The target is A-type ATP synthase subunit F from Methanococcus aeolicus.

Target sequence: MKIAVVGDLDMTMGFRLAGLEDVYEVKNAEDALNTIRELDNRADIGLIITTERLGEEIRDSISNLKKFIVEIPDKNGAIVREHDPVKTLVRKAVGVELK

Starting minibinder: QELEDLAEDFISLLSSSSSSPEFKARLEKLRDEFREEYGEASASESPEEQREITKKYIQQAAELALSQ

The predicted pose of the binder on its target:
């Protein structure tokens, strides 16, 4: 039983270097969905890793799949030194996030 | 179960592919925590909790690997 990875270049390169064999680079949400659907039909795949960004875009389409999908943040999200205090204050002041 | 084996195998794969003692030590901590939480869920015979714990630790190991 194997773990498959579906993500952008940085994510897929990192996992391929870590030794995973079933690593698939995709350029957009449509490619990701097609790839994940194919992986869901493979008996040798037990779990699928993707990004939070891709998962958000295709969530309704993958809710019916059989295999577990794990979403992880991409590398760009790891550089945040502090929370954004301006956004936090605005939320408190209005009580609801305005769109 | 097969999901438990996936988490153990994934952590072992990540550990064996790195020469960083700090990274290996962090993975061992995750493995120990996984075994503890998974063991508690197994004692409670909660398959849903077992699955969620397994997903949690695979996610944490993956995040750790990408931070290197």
């Amino acid at each position: 039983m194997k773990i498959a990875v579906v993500g952008d270049l940085d994510m897929t390169m990192g996992f391929r270097l870590a030794g995973l064999e079933d690593v698939y680079e995709v350029k957009n949400a449509e490619d990701a969905l097609n790839t994940i659907r194919e992986l869901d039909n493979r008996a040798d795949i037990g779990l699928i890793i993707t990004t939070e960004r891709l998962g958000e875009e295709i969530r309704d389409s993958i809710s019916n799949l059989k295999k577990f999908i794990v979403e992880i943040p991409d590398k760009n999200g790891a550089i945040v030194r502090e929370h954004d205090p301006v956004k936090t204050l605005v939320r408190k002041a209005v009580g609801v996030e305005l769109k | 179960q097969e999901l438990e084996d996936l988490a153990e195998d994934f952590i072992s794969l990540l550990s064996s592919s790195s020469s960083s003692p700090e990274f290996k030590a962090r993975l061992e901590k995750l493995r120990d925590e996984f075994r503890e939480e998974y063991g508690e869920a197994s004692a409670s015979e909660s398959p849903e909790e077992q699955r969620e714990i397994t997903k949690k630790y695979i996610q944490q190991a993956a995040e750790l690997a990408l931070s290197q």

Every structure and binding outcome here is a computed prediction, not a measurement.

Round 1 introduces Ser17Asn, Ser18Ala and Glu37Phe, and carrying them the binder is predicted to bind far better than the starting design. On binder helix 1, Asn17 rests against target Ala18 as serine did, though without the backbone hydrogen bond. Binder positions 18, in a loop, and 37, on helix 2, make no stable contact before or after. The pose shifts, but the contacts do not explain so large a gain. This design becomes the incumbent.

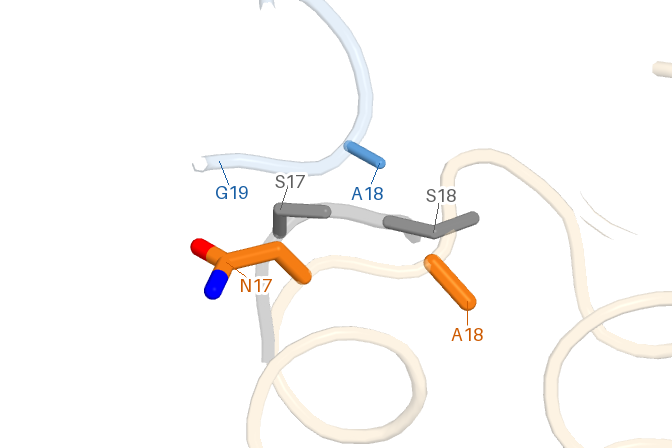
Ser17Asn and Ser18Ala near target Ala18 and Gly19, with the old binder laid onto the new pose, old side chains gray, new ones orange and target residues blue. Each close-up shows one of several predicted models, with close polar atoms joined by dashes; the text counts only contacts that most of the models share.

In round 2, Leu6Ala with Glu22Thr hinders predicted binding. Leu6, on binder helix 1, lies against target Met1, Gly46, Leu47 and Phe68, whereas alanine only grazes Met1, Ile3 and Leu47 in a shifted pose. Binder position 22 stays off the interface, so lost hydrophobic packing at position 6 is the likelier cause. Neither edit is kept.

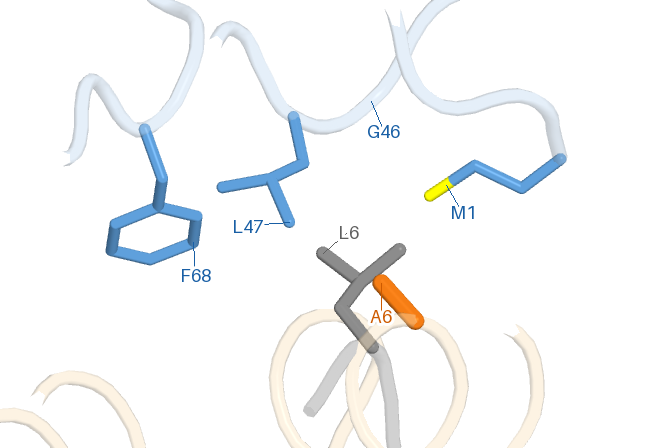
Leu6Ala beside target Met1, Gly46, Leu47 and Phe68.

Round 3 checks Leu6Ala with Ser67Asn in silico, and the pair looks like a downgrade. Of the leucine's target partners, Ala6 retains only Leu47. The binder moves, and Asn67 on helix 3 reaches target Ile79 and Val80, but this and other new contacts apparently cannot make up for the shortened side chain. The incumbent stands.

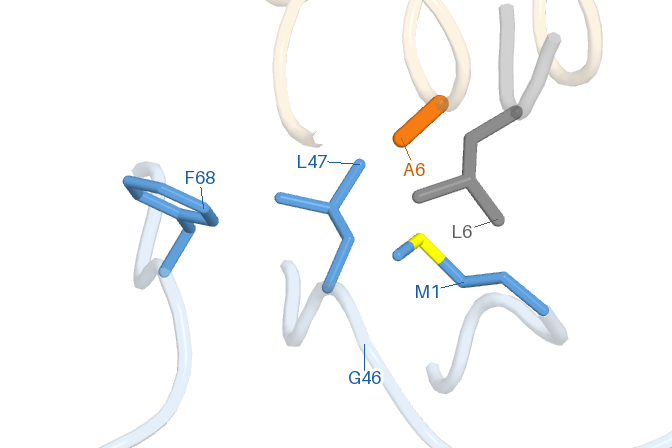
Leu6Ala with target Met1, Gly46, Leu47 and Phe68.

In round 4, modelling Ala62Ser and Ala65Tyr against the target places them slightly above the incumbent. Both sit on binder helix 3. Ser62 keeps alanine's contacts with target Phe15 and Ile72. Where Ala65 only brushed Phe15, tyrosine spreads over target Gly14, Phe15 and Ala18 and hydrogen-bonds to the backbone of Gly14 and Ala18. A ring with a polar tip plausibly suits this helix, whose small residues leave backbone exposed, but the pose also shifts and neither edit is tested alone. Both carry forward.

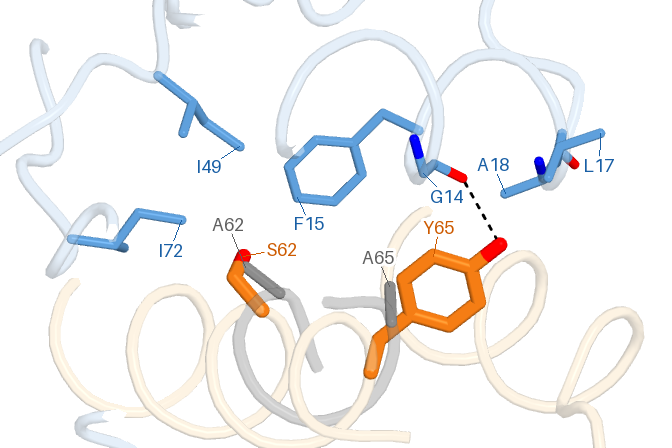
Ala65Tyr and Ala62Ser among target Gly14, Phe15, Ala18 and Ile72.

Carrying Leu6Ala, Gln60Glu and Glu63Gln in round 5, the binder is expected to bind like the incumbent. Ala6 holds target Met1 and Ile3 but gives up Lys2 and Gly46. On binder helix 3, position 60 stays marginal and position 63 stays against target Pro73. Something seems to offset the leucine's removal, perhaps a companion edit or the altered pose, which brings binder Phe37 onto target Val90 and Ala93. The edits are dropped.

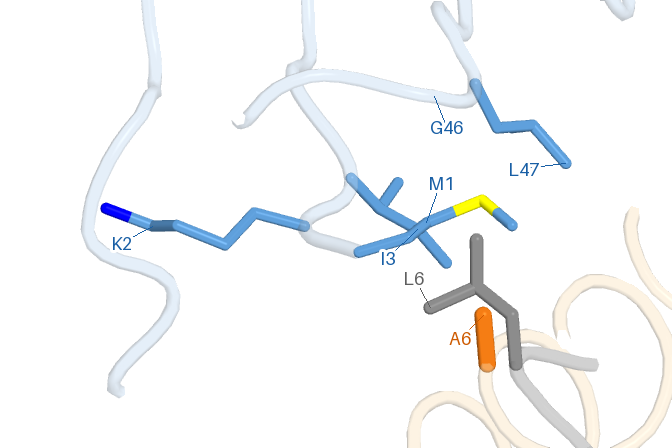
Leu6Ala near target Met1, Lys2, Ile3 and Gly46.

In round 6, Gln60Phe with Leu66Ala is predicted to be binding-neutral. Trimming Leu66 on binder helix 3 removes its packing with target Met11 and Phe15, while Phe60 turns a peripheral position into a contact with target Val86 and Val90. The shifted pose may simply trade one hydrophobic patch for another. The incumbent is unchanged.

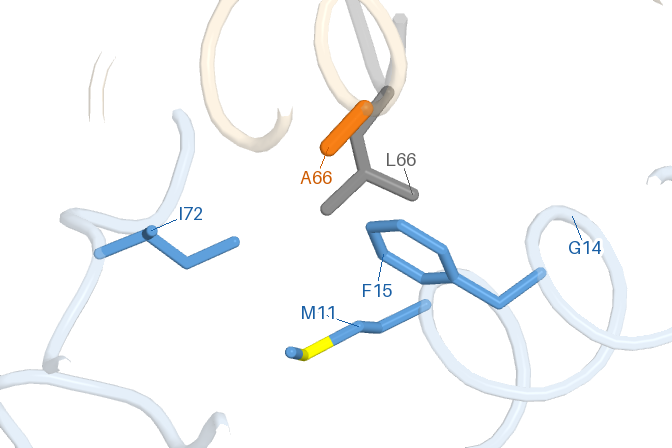
Leu66Ala beside target Met11, Gly14, Phe15 and Ile72.

Checked in silico in round 7, Glu49Leu with Gln59Arg looks like an upgrade. On binder helix 3, Gln59 lay against target Val70 and Ile72 and hydrogen-bonded to the Glu71 backbone. Arginine instead runs along Ile72 and Pro73 and forms a salt bridge with target Glu52, although it also nears the like-charged target Arg81. Binder Leu49 meets target Val90, where glutamate had no lasting partner. Either the charge pairing or the added nonpolar contact could account for the gain, and both edits are kept.

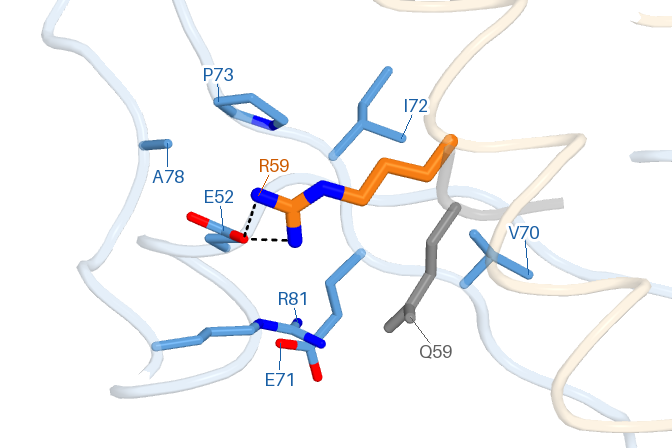
Gln59Arg among target Glu52, Val70, Glu71, Ile72, Pro73 and Arg81.

Round 8 models Leu6Ala and Tyr65Phe against the target and places them below the incumbent. Ala6 keeps only target Met1. Phe65, lacking the hydroxyl, loses the backbone hydrogen bonds and touches only target Ala18, while binder Thr54 and Lys55 leave target Phe68. Either edit could contribute, though the earlier setbacks cast suspicion on Leu6Ala. Both are discarded.

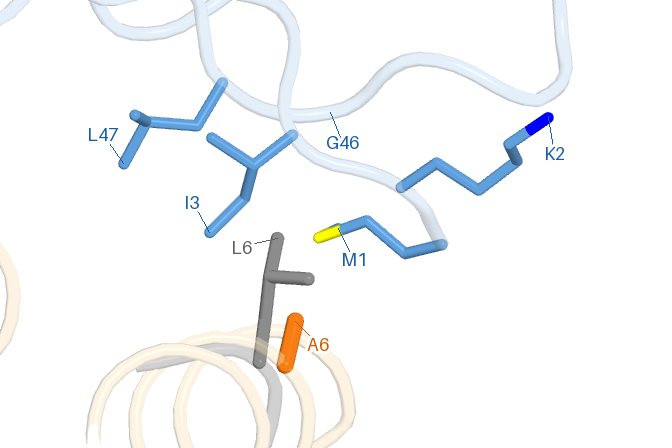
Leu6Ala alongside target Met1, Lys2, Ile3, Gly46 and Leu47.

With Phe10Leu and Glu52Asn in round 9, the binder is predicted to bind about as well as the incumbent. Phe10, on binder helix 1, spans a hydrophobic cluster of target Ile3, Phe15, Leu20 and Ile49, of which leucine reaches only Ile3. On helix 3, binder position 52 moves from target Leu89 to Leu98, and binder Leu49 gains target Val94 and Val96. That extra packing may compensate for the missing ring. The incumbent stays.

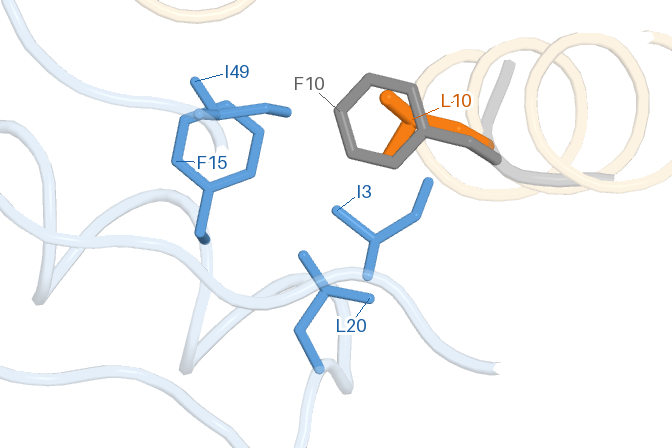
Phe10Leu facing target Ile3, Phe15, Leu20 and Ile49.

In round 10, the combination of Leu13Lys, Phe37Tyr and Tyr65Ala is neutral for computed binding. On binder helix 1, Lys13 keeps target Leu20 and exchanges Ala18 for Gly19, its aliphatic stem perhaps standing in for leucine. Tyr37 loses the phenylalanine's contact with target Lys99, and Ala65 has no steady partner. This suggests that Tyr65, for all its contacts, is dispensable in this setting. None of the edits is adopted.

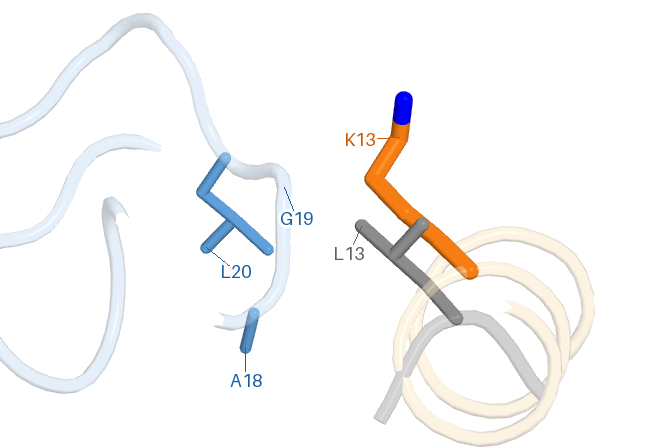
Leu13Lys next to target Ala18, Gly19 and Leu20.

Round 11 checks Glu48Trp and Tyr65His in silico, and they look like a wash. Tryptophan on binder helix 3 meets target Leu89 just as glutamate did, finding no new partner for its bulk. His65 preserves the hydrogen bond to target Gly14 and the packing with Phe15 but lets go of Ala18, another sign that position 65 is tolerant. The incumbent remains.

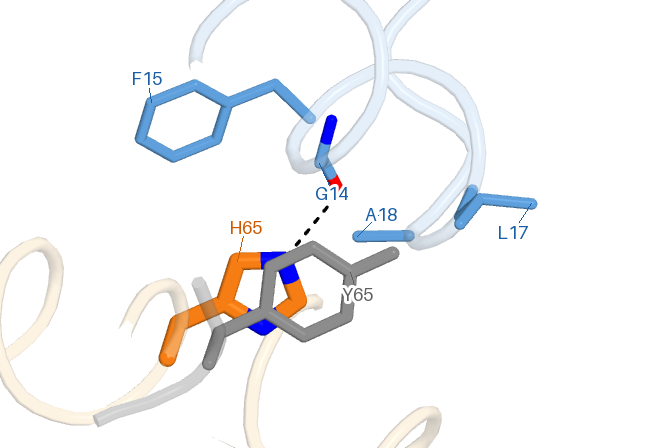
Tyr65His beside target Gly14, Phe15, Leu17 and Ala18.

In round 12, modelling places Ala7Val, Ser44Ala and Glu63Gln above the incumbent. Binder positions 7, on helix 1, and 44, on helix 2, have no steady target contact before or after, and Gln63 rests on target Pro73 as glutamate did. Binder Leu66 adds target Gly14, but the contacts otherwise explain little. Alanine may stabilize its helix, or a neutral side chain may sit more easily against proline. All three edits carry forward.

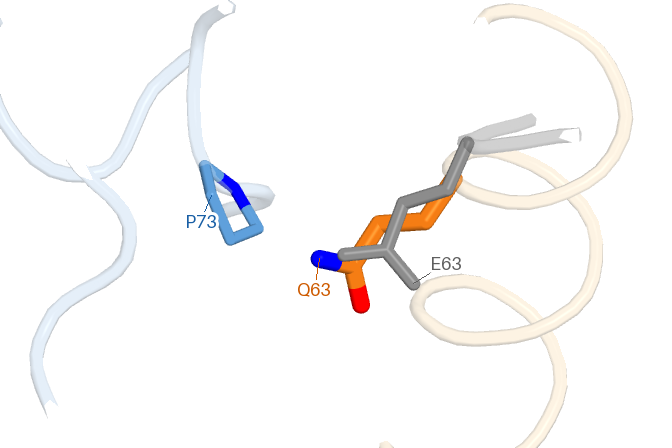
Glu63Gln next to target Pro73.

Carrying Phe37Asp, Lys55Ser and Ser62Ile in round 13, the binder is predicted to bind far worse than the incumbent. Asp37 loses target Val90, and Ser55 on helix 3 only skims the target Phe68 that lysine leaned on. Ile62 adds target Ile49 to Phe15 and Ile72, yet the pose shifts and binder Phe10, Leu13 and Leu14 lose target Leu20, Ala18 and Phe15, respectively. Bulk at position 62 may wedge helix 1 away, though the other edits could matter as much. The set is rejected.

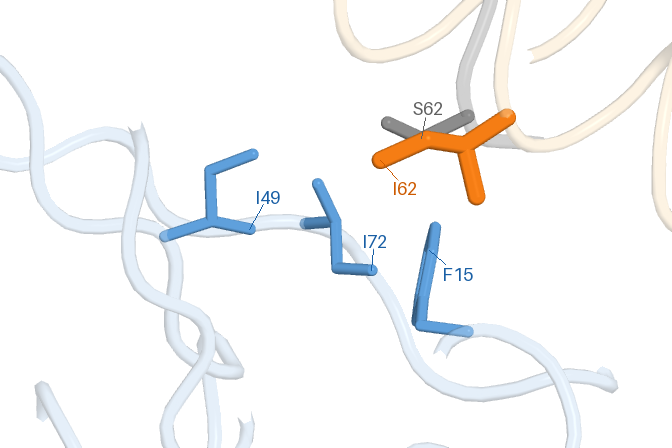
Ser62Ile among target Phe15, Ile49 and Ile72.

In round 14, Phe10Ile with Leu66Ile severely hinders predicted binding. Ile10 retains target Ile3 and Leu20 but loses Phe15 and Ile49, while Ile66 retains target Phe15 but loses Met11 and Gly14. Binder Ser62 also parts from Phe15. Since Leu10 and Ala66 were tolerated in other combinations, lost contact alone is a weak explanation, and isoleucine's branching near the backbone may fit poorly at one or both helical sites. The incumbent holds.

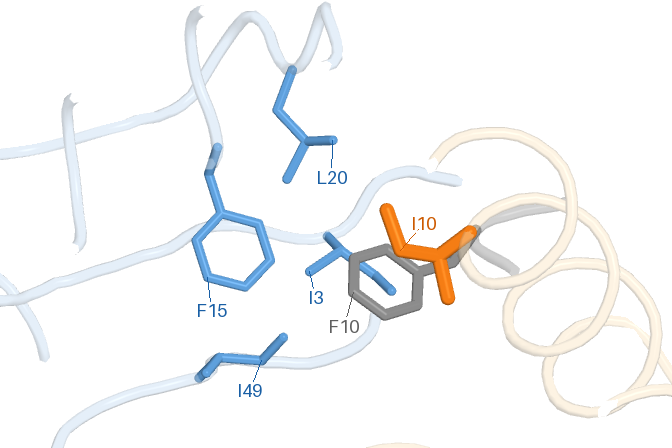
Phe10Ile facing target Ile3, Phe15, Leu20 and Ile49.

Checked in silico in round 15, Ser19Arg with Ser67Asn looks like an upgrade. Binder loop position 19 has no stable target contact as either residue, and Asn67 merely brushes target Asn76 where serine had no partner, so the contacts do not account for the gain. Ser67Asn also appeared in the round 3 setback, but alongside Leu6Ala, leaving its own effect unresolved. Both edits join the incumbent.

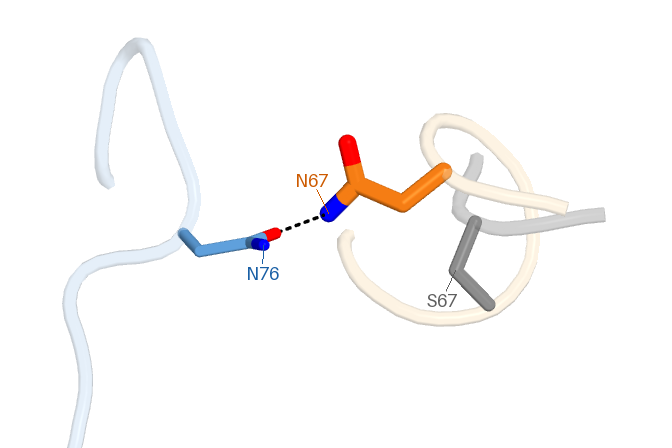
Ser67Asn near target Asn76.

In round 16, modelling Thr54Tyr, Ile58Phe and Asn67Leu against the target places them far below the incumbent. On binder helix 3, Tyr54 stays on target Phe68, while Phe58 keeps target Leu47 and Val70 but loses the isoleucine's reach to Ile49. Leu67 only grazes target Lys75. Binder Leu6 also loses target Lys2 and Gly46, and binder Phe10 loses target Leu20, suggesting that the larger rings crowd the interface and lift helix 1. None of these edits is kept.

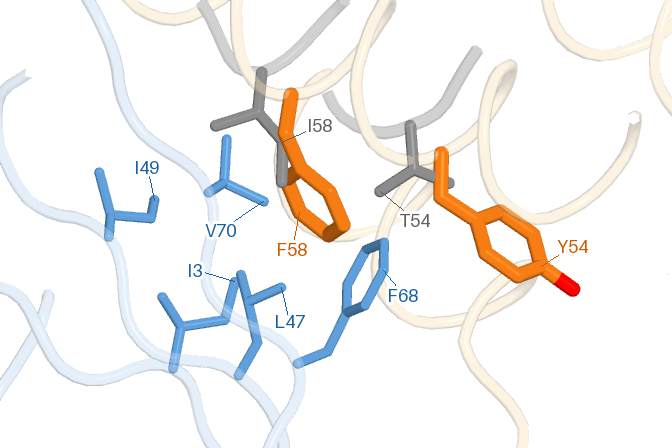
Ile58Phe and Thr54Tyr among target Ile3, Leu47, Ile49, Phe68 and Val70.

The best design overall is the round 15 incumbent, which has a confidently modelled interface and is predicted to bind far better than the start. It carries Ala7Val, Ser17Asn, Ser18Ala, Ser19Arg, Glu37Phe, Ser44Ala, Glu49Leu, Gln59Arg, Ala62Ser, Glu63Gln, Ala65Tyr and Ser67Asn.

Final sequence: QELEDLVEDFISLLSSNARSPEFKARLEKLRDEFREFYGEASAAESPELQREITKKYIRQASQLYLNQ

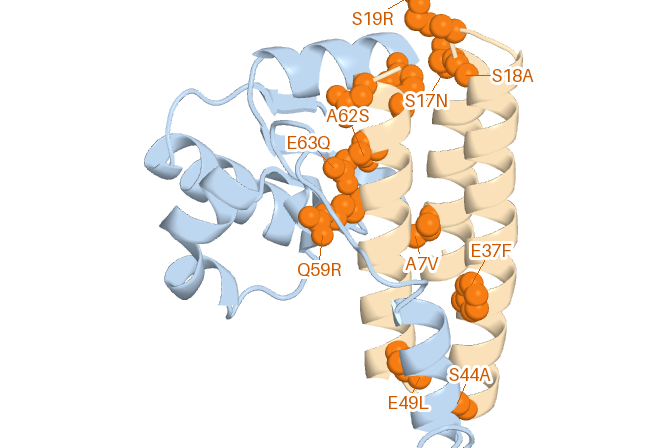
The whole final complex, with the target pale blue, the binder pale orange and side chains that differ from the start as orange spheres.

The predictions favor a binder whose helices 1 and 3 fit closely over the hydrophobic face formed by target Ile3, Phe15, Leu20, Leu47, Ile49, Phe68, Val70 and Ile72. On helix 1, that means leucine at position 6 to reach the target's N-terminal residues and Gly46, and phenylalanine at 10, with leucine tolerated in one combination. On helix 3, it means an aliphatic Ile58, a small residue at 62, a long Lys55 along target Phe68, and Leu66 over target Met11 and Phe15, although alanine passes there when paired with Phe60.

Around that core, the favored designs pair binder Arg59 with target Glu52, set a neutral Gln63 against target Pro73, and bring nonpolar Phe37 and Leu49 to the target helix bearing Val90. Binder Tyr65 offers hydrogen bonds to the target backbone but appears replaceable. Several gains include edits with no direct contact, so those are worth retaining even without an explanation.

The predictions mostly disfavor shortening binder Leu6 to alanine. The steepest losses come with isoleucine at 10 and 66, aromatic rings at 54 and 58 alongside Leu67, and isoleucine at 62 alongside Asp37 and Ser55. Because every edit arrives with others, these preferences are inferences from combinations. In each of those steep losses binder Phe10 gives up part of its packing, so any new contact should be weighed against what it costs helix 1.